# Reshaping a minibinder for chloroplast ribosomal protein L5

The binder covers a face of β-strands, with adjoining loops and a little helix, on the chloroplastic 50S ribosomal protein L5. Aromatic and aliphatic side chains lie among polar and charged ones on this surface. All structures and binding effects described here are inferred by computation, and none has been measured.

The target sequence is: MRTIRVEKLVINICVGESGDAVSKAARVLQQISGQEPVYGKARFTIRSFSIRRNEKISVHATIRGEKALEILERGLKVKEYELVKRNFSESGNFGFGIQEHIDLGIKYDPNTGIFGMDFYVQLARPGGRVSKRKAQRSRIGYSHKVTREEAMEWFKKTYDGIILDKAK

The starting binder, a helical protein of 66 residues, is: DEEARRLYEEHIRIAREIVADMIENGSEYADDAAFILDMMKVYRGRPEGLMKAFNALMVVQAQYDQ

Predicted structure:
Amino acid sequence: MRTIRVEKLVINICVGESGDAVSKAARVLQQISGQEPVYGKARFTIRSFSIRRNEKISVHATIRGEKALEILERGLKVKEYELVKRNFSESGNFGFGIQEHIDLGIKYDPNTGIFGMDFYVQLARPGGRVSKRKAQRSRIGYSHKVTREEAMEWFKKTYDGIILDKAK
Amino acid sequence: DEEARRLYEEHIRIAREIVADMIENGSEYADDAAFILDMMKVYRGRPEGLMKAFNALMVVQAQYDQ
């Protein structure tokens, strides 16, 4: 059976500045994911944000398995299980953002503040890995590809979700 | 509008080069990078979303550089 599944969930918090704010974002993400997050560093000096090259400016976690499904549903609940077509890519992946991490059921802490975050969801069928197919680089078989239309249908059926023309 | 288009094309070009390098070298991070590139494409015309996704790609590149 060629069942579409969540291959992984990436949660990214981009704070646009280094220092205490990025450390607080890392703590929030650890609470959500149960994993130690990875820091992103500025590749270039970004003058408009007073950020120097190699300063830590974002944190993210890649979550797999049942934990990914649990966290994804919490995020979709914040979105009231409503997405728009442009949230979905041609490769059957989708993304959305939430404005406040406390909407995931995390207690507000004034010392931490409030962080928004982005959820990036990879949908796949087994056998769709690109990086490990050096000898057969032509194409993945049709049974492994996920299309935008399939991803939208999967979302609607799995979560009783709604696809809107425009975001609320 | 014109600035948003240039920003998109510039960062997609950079992202494609990053992914291509990882694929060429057989990196275990190539699939993660390709996925984030795909998410960047979702944000055509939305510069803030594009840059957030690009920053997520920079995290994957930091792992690759180690």
């Amino acid at each position: 059976m060629r069942t579409i599944r969540v291959e992984k969930l990436v949660i990214n918090i981009c704070v646009g500045e280094s220092g205490d704010a990025v450390s607080k974002a890392a703590r929030v993400l650890q609470q959500i994911s149960g994993q130690e997050p990875v820091y992103g560093k500025a590749r270039f000096t970004i003058r408009s944000f007073s950020i120097r090259r190699n300063e830590k400016i974002s944190v993210h976690a890649t979550i797999r398995g049942e934990k990914a499904l649990e966290i994804l549903e919490r995020g979709l609940k914040v979105k009231e299980y409503e997405l728009v077509k442009r949230n979905f890519s041609e490769s059957g992946n989708f993304g959305f953002g939430i404005q406040e991490h406390i909407d995931l059921g995390i207690k507000y802490d004034p010392n931490t503040g409030i962080f928004g975050m982005d959820f990036y969801v990879q949908l796949a069928r087994p056998g769709g890995r690109v990086s490990k197919r050096k000898a057969q680089r032509s194409r993945i078989g049709y049974s492994h590809k996920v299309t935008r239309e399939e991803a939208m249908e999967w979302f609607k059926k799995t979560y009783d979700g709604i696809i809107l023309d425009k975001a609320k | 509008d014109e600035e948003a288009r240039r920003l998109y094309e510039e960062h997609i070009r950079i992202a494609r080069e990053i992914v291509a390098d990882m694929i060429e070298n057989g990196s275990e991070y190539a699939d993660d990078a390709a996925f984030i590139l795909d998410m960047m494409k979702v944000y055509r015309g939305r510069p803030e979303g594009l840059m957030k996704a690009f920053n997520a790609l920079m995290v994957v590149q930091a792992q690759y550089d180690q």

Each variant makes one change to the incumbent, the best binder so far, and is compared with it. A change is carried forward only if its variant becomes the incumbent.

## M to A at position 39

Binder M39, in helix 2, rests against target F94 and Y120. What happens when it is shortened to alanine? The change is predicted to be very harmful, and no reliable binding pose emerges. Methionine probably fits these aromatic rings in a way that a lone methyl group cannot.

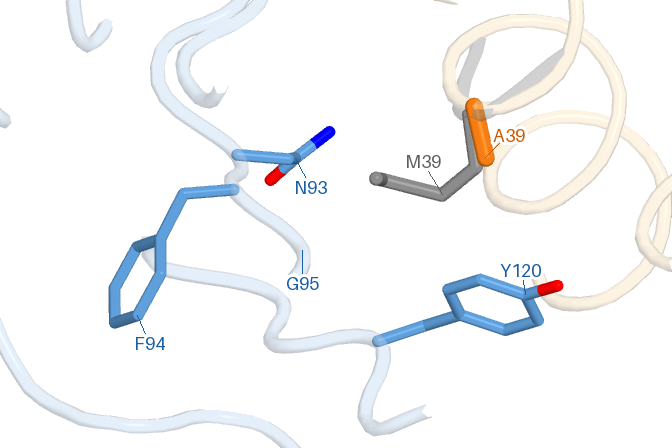
M to A at position 39 is laid onto the incumbent's pose, with the old side chain gray, the new one orange, and target N93, F94, G95 and Y120 blue. Here and below, any dashes link polar atoms that lie close in one sampled model; the description keeps to bonds found in a majority of the models.

## V to T at position 42

Binder V42, also in helix 2, touches target N87 and S89. How does threonine, similar in shape but bearing a hydroxyl, compare? It is superior by the score, and this variant becomes the incumbent. T42 keeps only the contact with S89. No new hydrogen bond appears, but a partly polar side chain may suit this polar edge better.

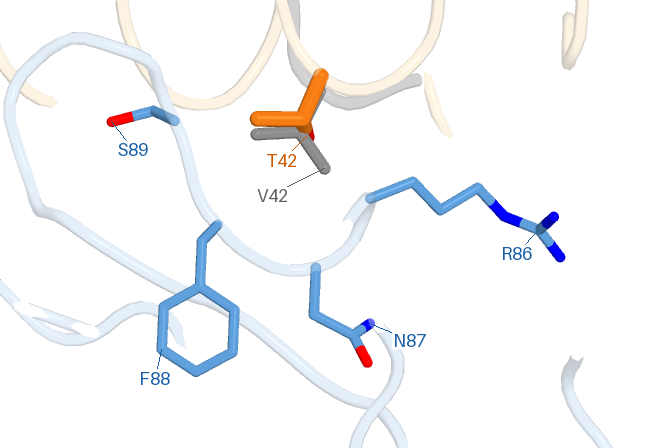
V to T at position 42 is shown beside target R86, N87, F88 and S89.

## D to M at position 31

In helix 2, binder D31 only grazes target K8 and R129. What comes of trading its charge for a hydrophobic chain? The variant is far inferior by the score and cannot be placed with confidence. Electrostatic attraction acts at a distance, so the acid may complement these basic neighbors without close contact.

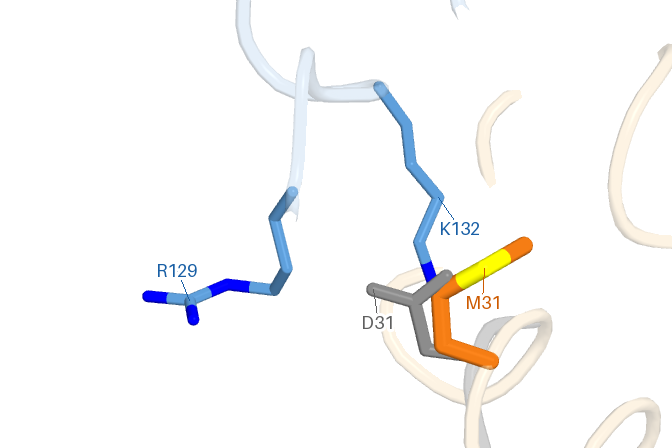
D to M at position 31 is overlaid on the incumbent's pose near target R129 and K132.

## F to I at position 35

Binder F35, in helix 2, nestles among target K8, V10, N93, Y120, V121 and Q122. How does isoleucine fare in its place? It is predicted to be very harmful, leaving the pose uncertain. Both residues are hydrophobic, which suggests that the site depends on the size and flatness of the ring.

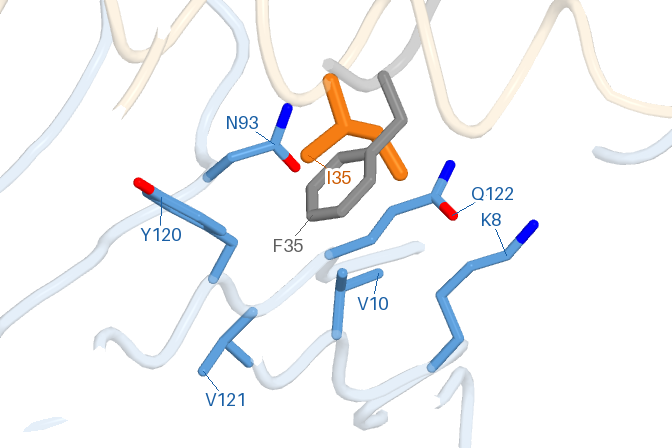
F to I at position 35 is shown among target K8, V10, N93, Y120, V121 and Q122.

## F to T at position 35

The surroundings of binder F35 include the polar target residues N93 and Q122. What does threonine, which can form hydrogen bonds, do here? By the score it is far inferior, and no dependable complex is modelled. The likely cause is again the missing ring, whose broad surface a small polar side chain cannot replace.

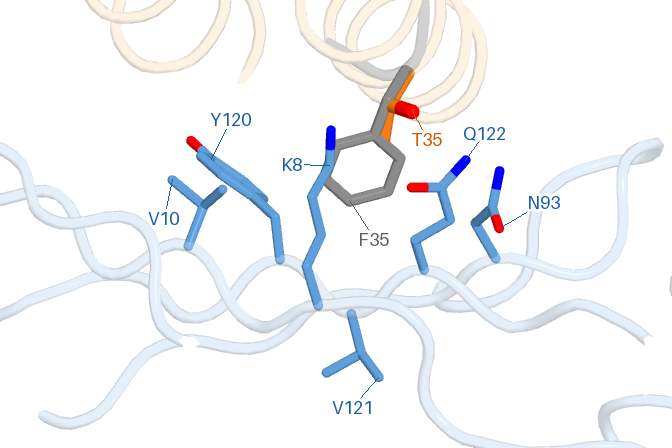
F to T at position 35 is laid onto the incumbent's pose among target K8, V10, N93, Y120, V121 and Q122.

## A to D at position 56

Binder A56, in helix 3, sits against target N12. What follows from putting a carboxylate beside that amide? The change is predicted to be very harmful, with no well-defined pose. Aspartate may be too large for the space, or too costly to strip of water.

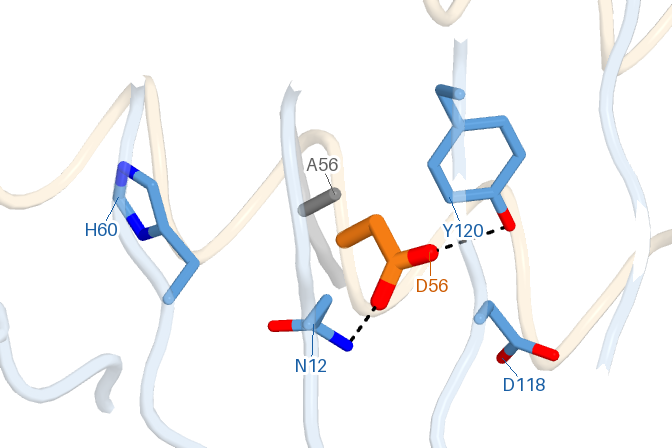
A to D at position 56 is shown with target N12, H60, D118 and Y120.

## S to T at position 27

Binder S27 lies in a loop and has no lasting contact with the target. Does an extra methyl group matter? The variant is inferior by the score. T27 makes no lasting contact either, so the interface does not explain the result.

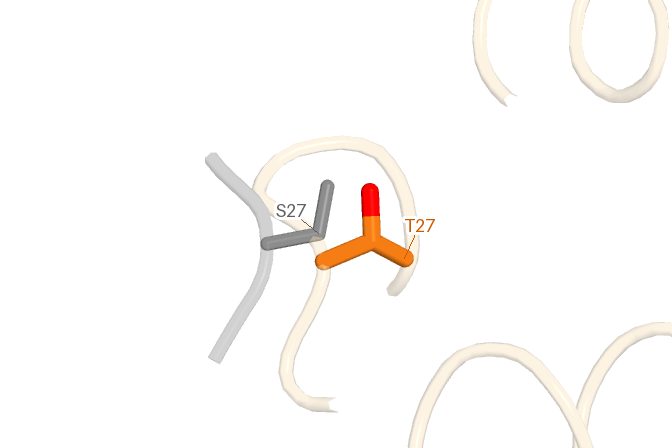
S to T at position 27 is shown with no target residue near enough to draw.

## H to L at position 11

Binder H11, in helix 1, does not consistently touch the target. What is the effect of leucine, a good helix former? It is predicted to be very harmful, and the binder's placement becomes unreliable. The contacts offer no explanation, though altered packing within the binder is possible.

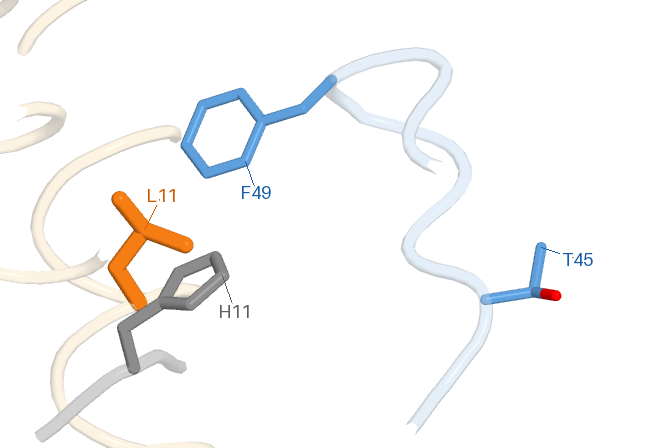
H to L at position 11 is shown near target T45 and F49.

## M to Y at position 39

In the incumbent, binder M39 meets target N93, F94 and Y120. How does an aromatic side chain do among them? Tyrosine is far inferior by the score and yields no trustworthy pose. Its rigid ring probably cannot adapt to a space that flexible methionine fills.

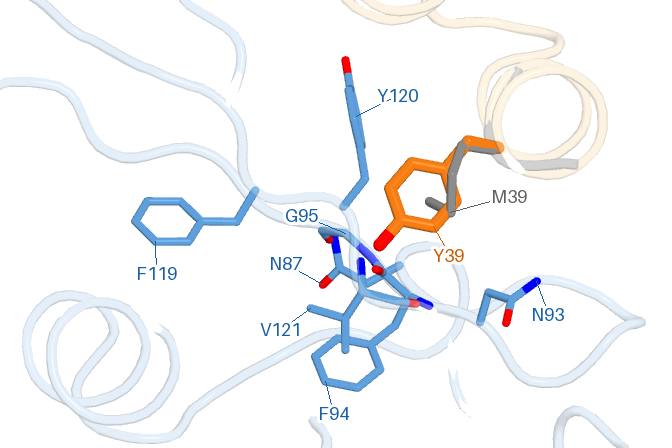
M to Y at position 39 is overlaid on the incumbent's pose, with target neighbors including N93, F94 and Y120.

## M to V at position 39

What if binder M39, lying against target N93, F94 and Y120, becomes the compact, hydrophobic valine? This change is predicted to be very harmful, and the pose is unresolved. Together, alanine, tyrosine and valine suggest that the site prefers a long, unbranched, flexible chain.

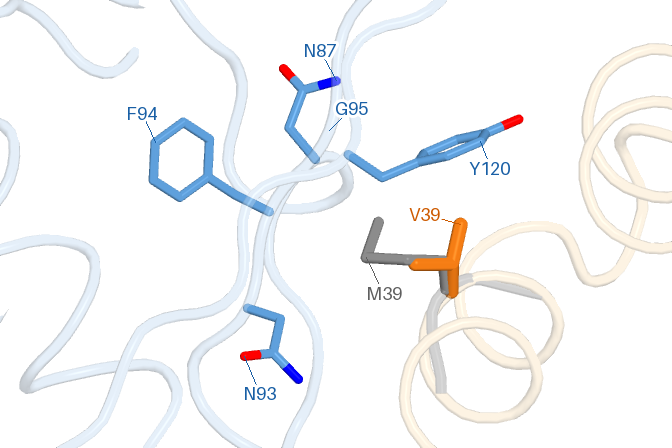
M to V at position 39 is laid onto the incumbent's pose beside target N87, N93, F94, G95 and Y120.

## V to D at position 59

Binder V59, in helix 3, covers target V38, Y39, G40 and H60. How does this patch of strands receive an acid? The variant is far inferior by the score, with no convincing placement. Burying a charge against a largely uncharged surface is the likely cost.

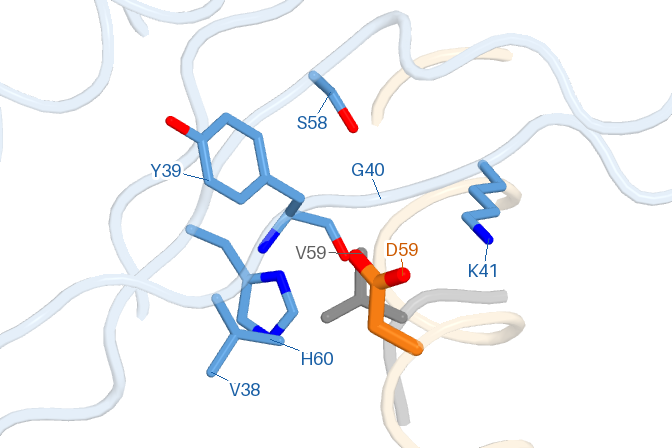
V to D at position 59 is shown with target V38, Y39, G40, K41, S58 and H60.

## I to M at position 36

Binder I36, in helix 2, just brushes target Y120. What does a longer, unbranched side chain do? Methionine is predicted to be helpful and joins T42 in the new incumbent. M36 now lies against Y120, and binder A53 gains packing against the same residue. The extra reach probably closes a gap around the ring.

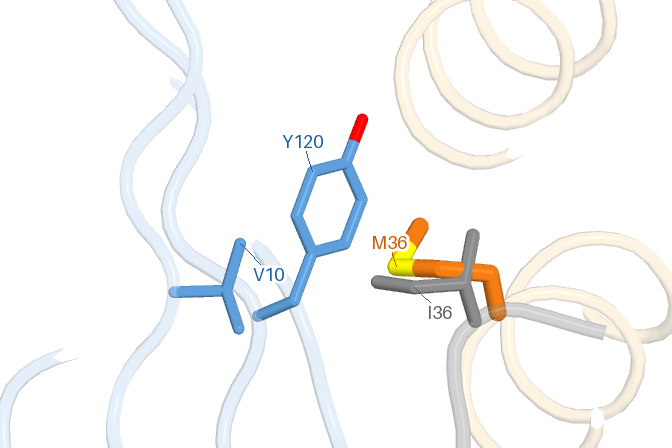
I to M at position 36 is shown beside target V10 and Y120.

## E to M at position 10

Binder E10, in helix 1, makes glancing contact with target R47. How does methionine compare here? It is inferior by the score. M10 has no persistent target contact, and a weak attraction between the acid and the arginine may have been lost.

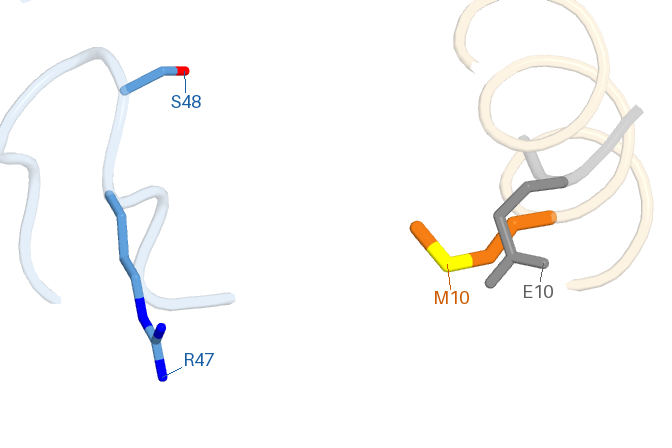
E to M at position 10 is shown near target R47 and S48.

## K to R at position 52

Binder K52, in helix 3, lightly touches target N12, C14, D118 and Y120. What happens when arginine supplies the positive charge? The change is predicted to be harmless but no improvement, so the incumbent keeps lysine. R52 presses against C14 and D118 and forms a salt bridge with the latter, while binder Q63 loses its contact with target V38. The gain and loss may cancel.

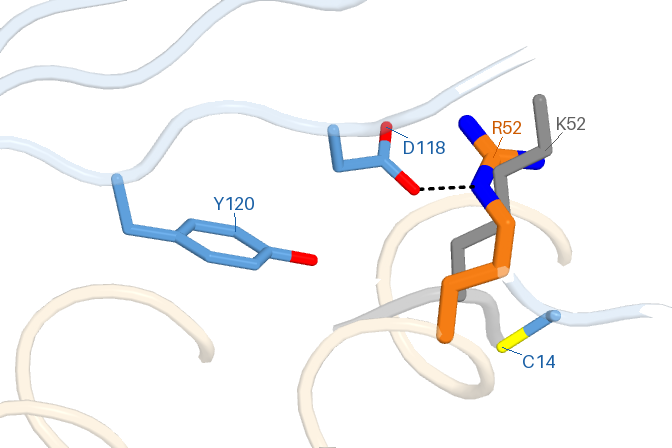
K to R at position 52 is shown with target C14, D118 and Y120.

## R to G at position 13

Binder R13, in helix 1, has no stable partner on the target. What comes of removing its side chain? The variant is inferior by the score. G13 has no partner either, and although binder K52 gains a salt bridge with target D118, that does not explain a decline. Glycine's flexibility may weaken the helix.

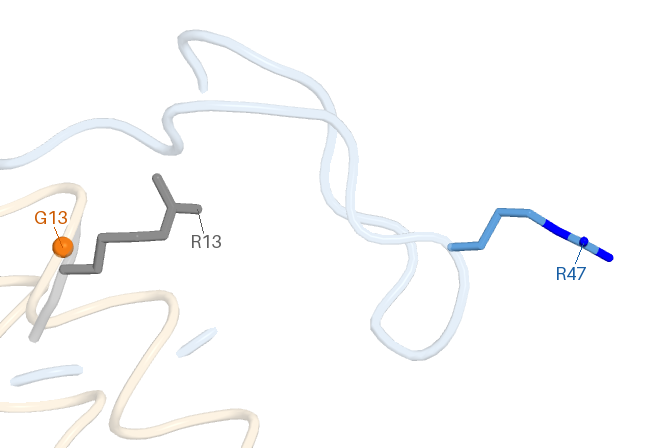
R to G at position 13 is shown near target R47.

## A to M at position 53

Binder A53, in helix 3, touches target Y120 and shares a backbone hydrogen bond with it. What does more hydrophobic bulk do at this spot? It is predicted to be very harmful, and no clear pose remains. With the backbone so close to the target, there is probably little room for a long side chain.

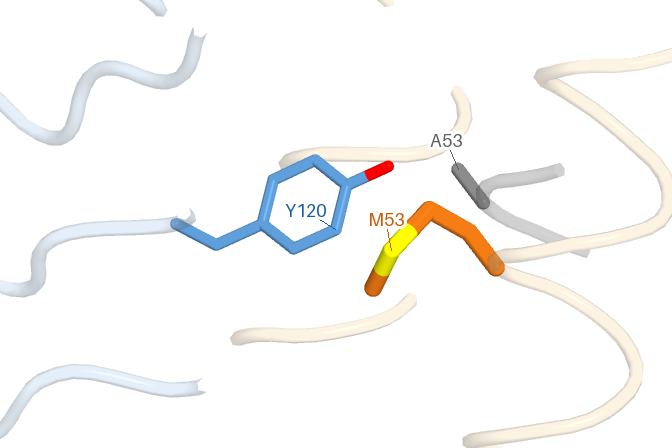
A to M at position 53 is shown beside target Y120.

## F to I at position 35, alongside M36

Binder F35 still contacts target K8, V10, N93, Y120, V121 and Q122. Does isoleucine behave differently now that binder M36 is next door? It is again far inferior by the score, without a reliable pose. The neighboring methionine apparently cannot make up for the ring.

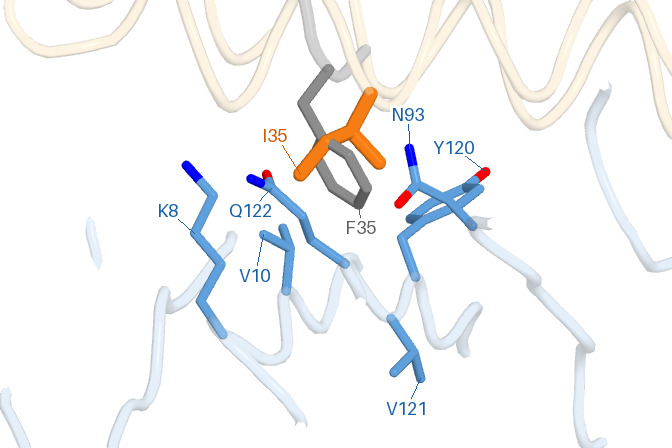
F to I at position 35 is shown with target K8, V10, N93, Y120, V121 and Q122.

## D to T at position 38

Binder D38, in helix 2, forms hydrogen bonds with target S89, S91 and N93. How does a hydroxyl serve in place of its carboxylate? The change is predicted to be very harmful, and the complex cannot be modelled confidently. A single hydroxyl probably cannot sustain the network that the charged oxygens make with this loop.

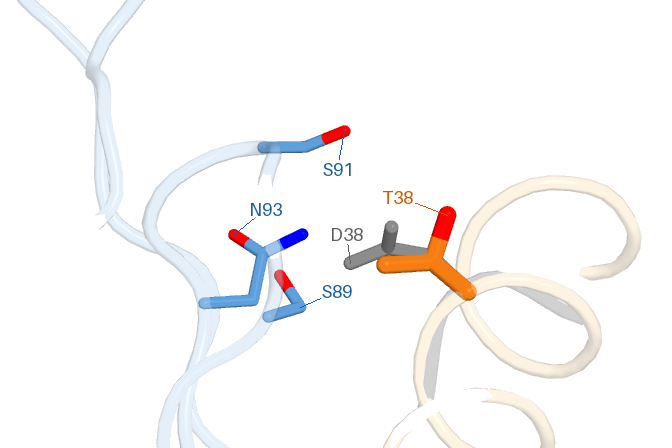
D to T at position 38 is overlaid on the incumbent's pose beside target S89, S91 and N93.

## Q to L at position 63

Binder Q63, near the end of helix 3, leans on target V38. What happens when it becomes leucine? The variant is superior by the score and becomes the incumbent. L63 itself only skims target H60, but the pose shifts. Binder K52 gains a salt bridge with target D118, and binder F54 settles against target C14 and I51. Meanwhile, packing is lost between binder F35 and target V10, binder A53 and target Y120, and binder A56 and target N12. The predicted benefit seems to come more from this repositioning than from leucine's own contact.

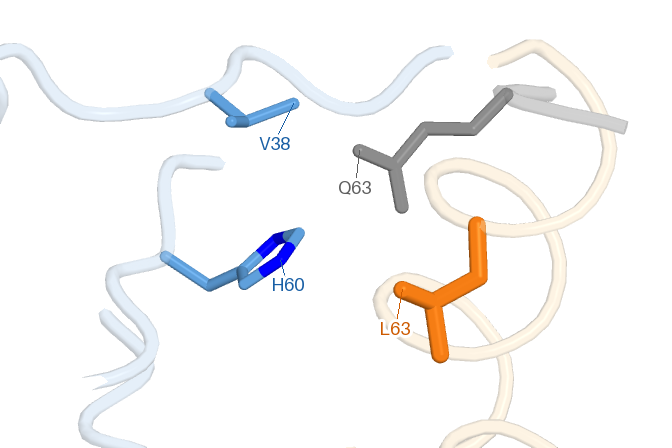
Q to L at position 63 is shown near target V38 and H60.

## The resulting design

The best design overall combines V to T at position 42, I to M at position 36 and Q to L at position 63. It is far superior to the start by the score, and its interface is predicted with confidence.

Its sequence is: DEEARRLYEEHIRIAREIVADMIENGSEYADDAAFMLDMMKTYRGRPEGLMKAFNALMVVQALYDQ

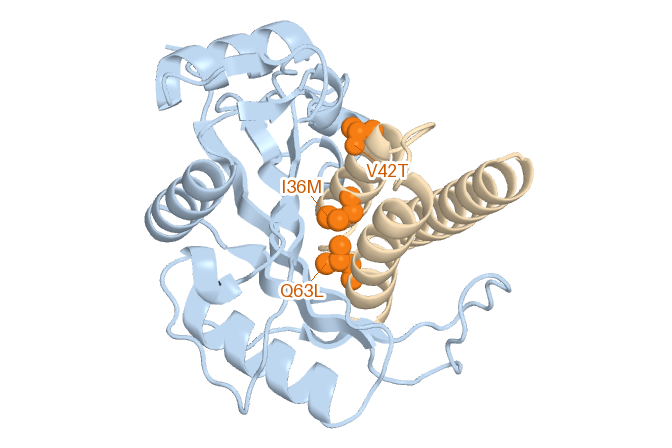
The whole final complex is shown with the target pale blue, the binder pale orange, and the side chains that differ from the start as orange spheres.

## What this target wants from a binder

On helix 2, the predictions favor a hydrophobic cluster around target Y120, with an aromatic ring at binder position 35 and flexible methionines at 36 and 39. Beside it they favor aspartate at 38, to bond with target S89, S91 and N93, and threonine at 42. Acids appear to suit the nearby basic patch: binder D31 is preferred to methionine, and binder D32, which no variant tests, forms salt bridges with target K8 and R64.

On helix 3, they favor small residues at binder positions 53 and 56, valine over an acid at 59, and leucine at 63, while lysine and arginine do about equally well at 52. In the final model, binder I14, F54, L57, M58 and Q61 gather around target F44, binder N55 bonds with target N12 and D118, and binder D65 pairs with target R43. These contacts look worth keeping, though no variant alters those binder residues.

The predictions argue against replacing binder F35, D38 or M39 with the β-branched residues tried, adding bulk at 39 or 53, and placing acids at 56 or 59. They also favor keeping binder E10, H11, R13 and S27. These touch the target little or not at all when tested, although H11 meets target I46 in the final model, so a lack of contacts does not mean that a position is free to change.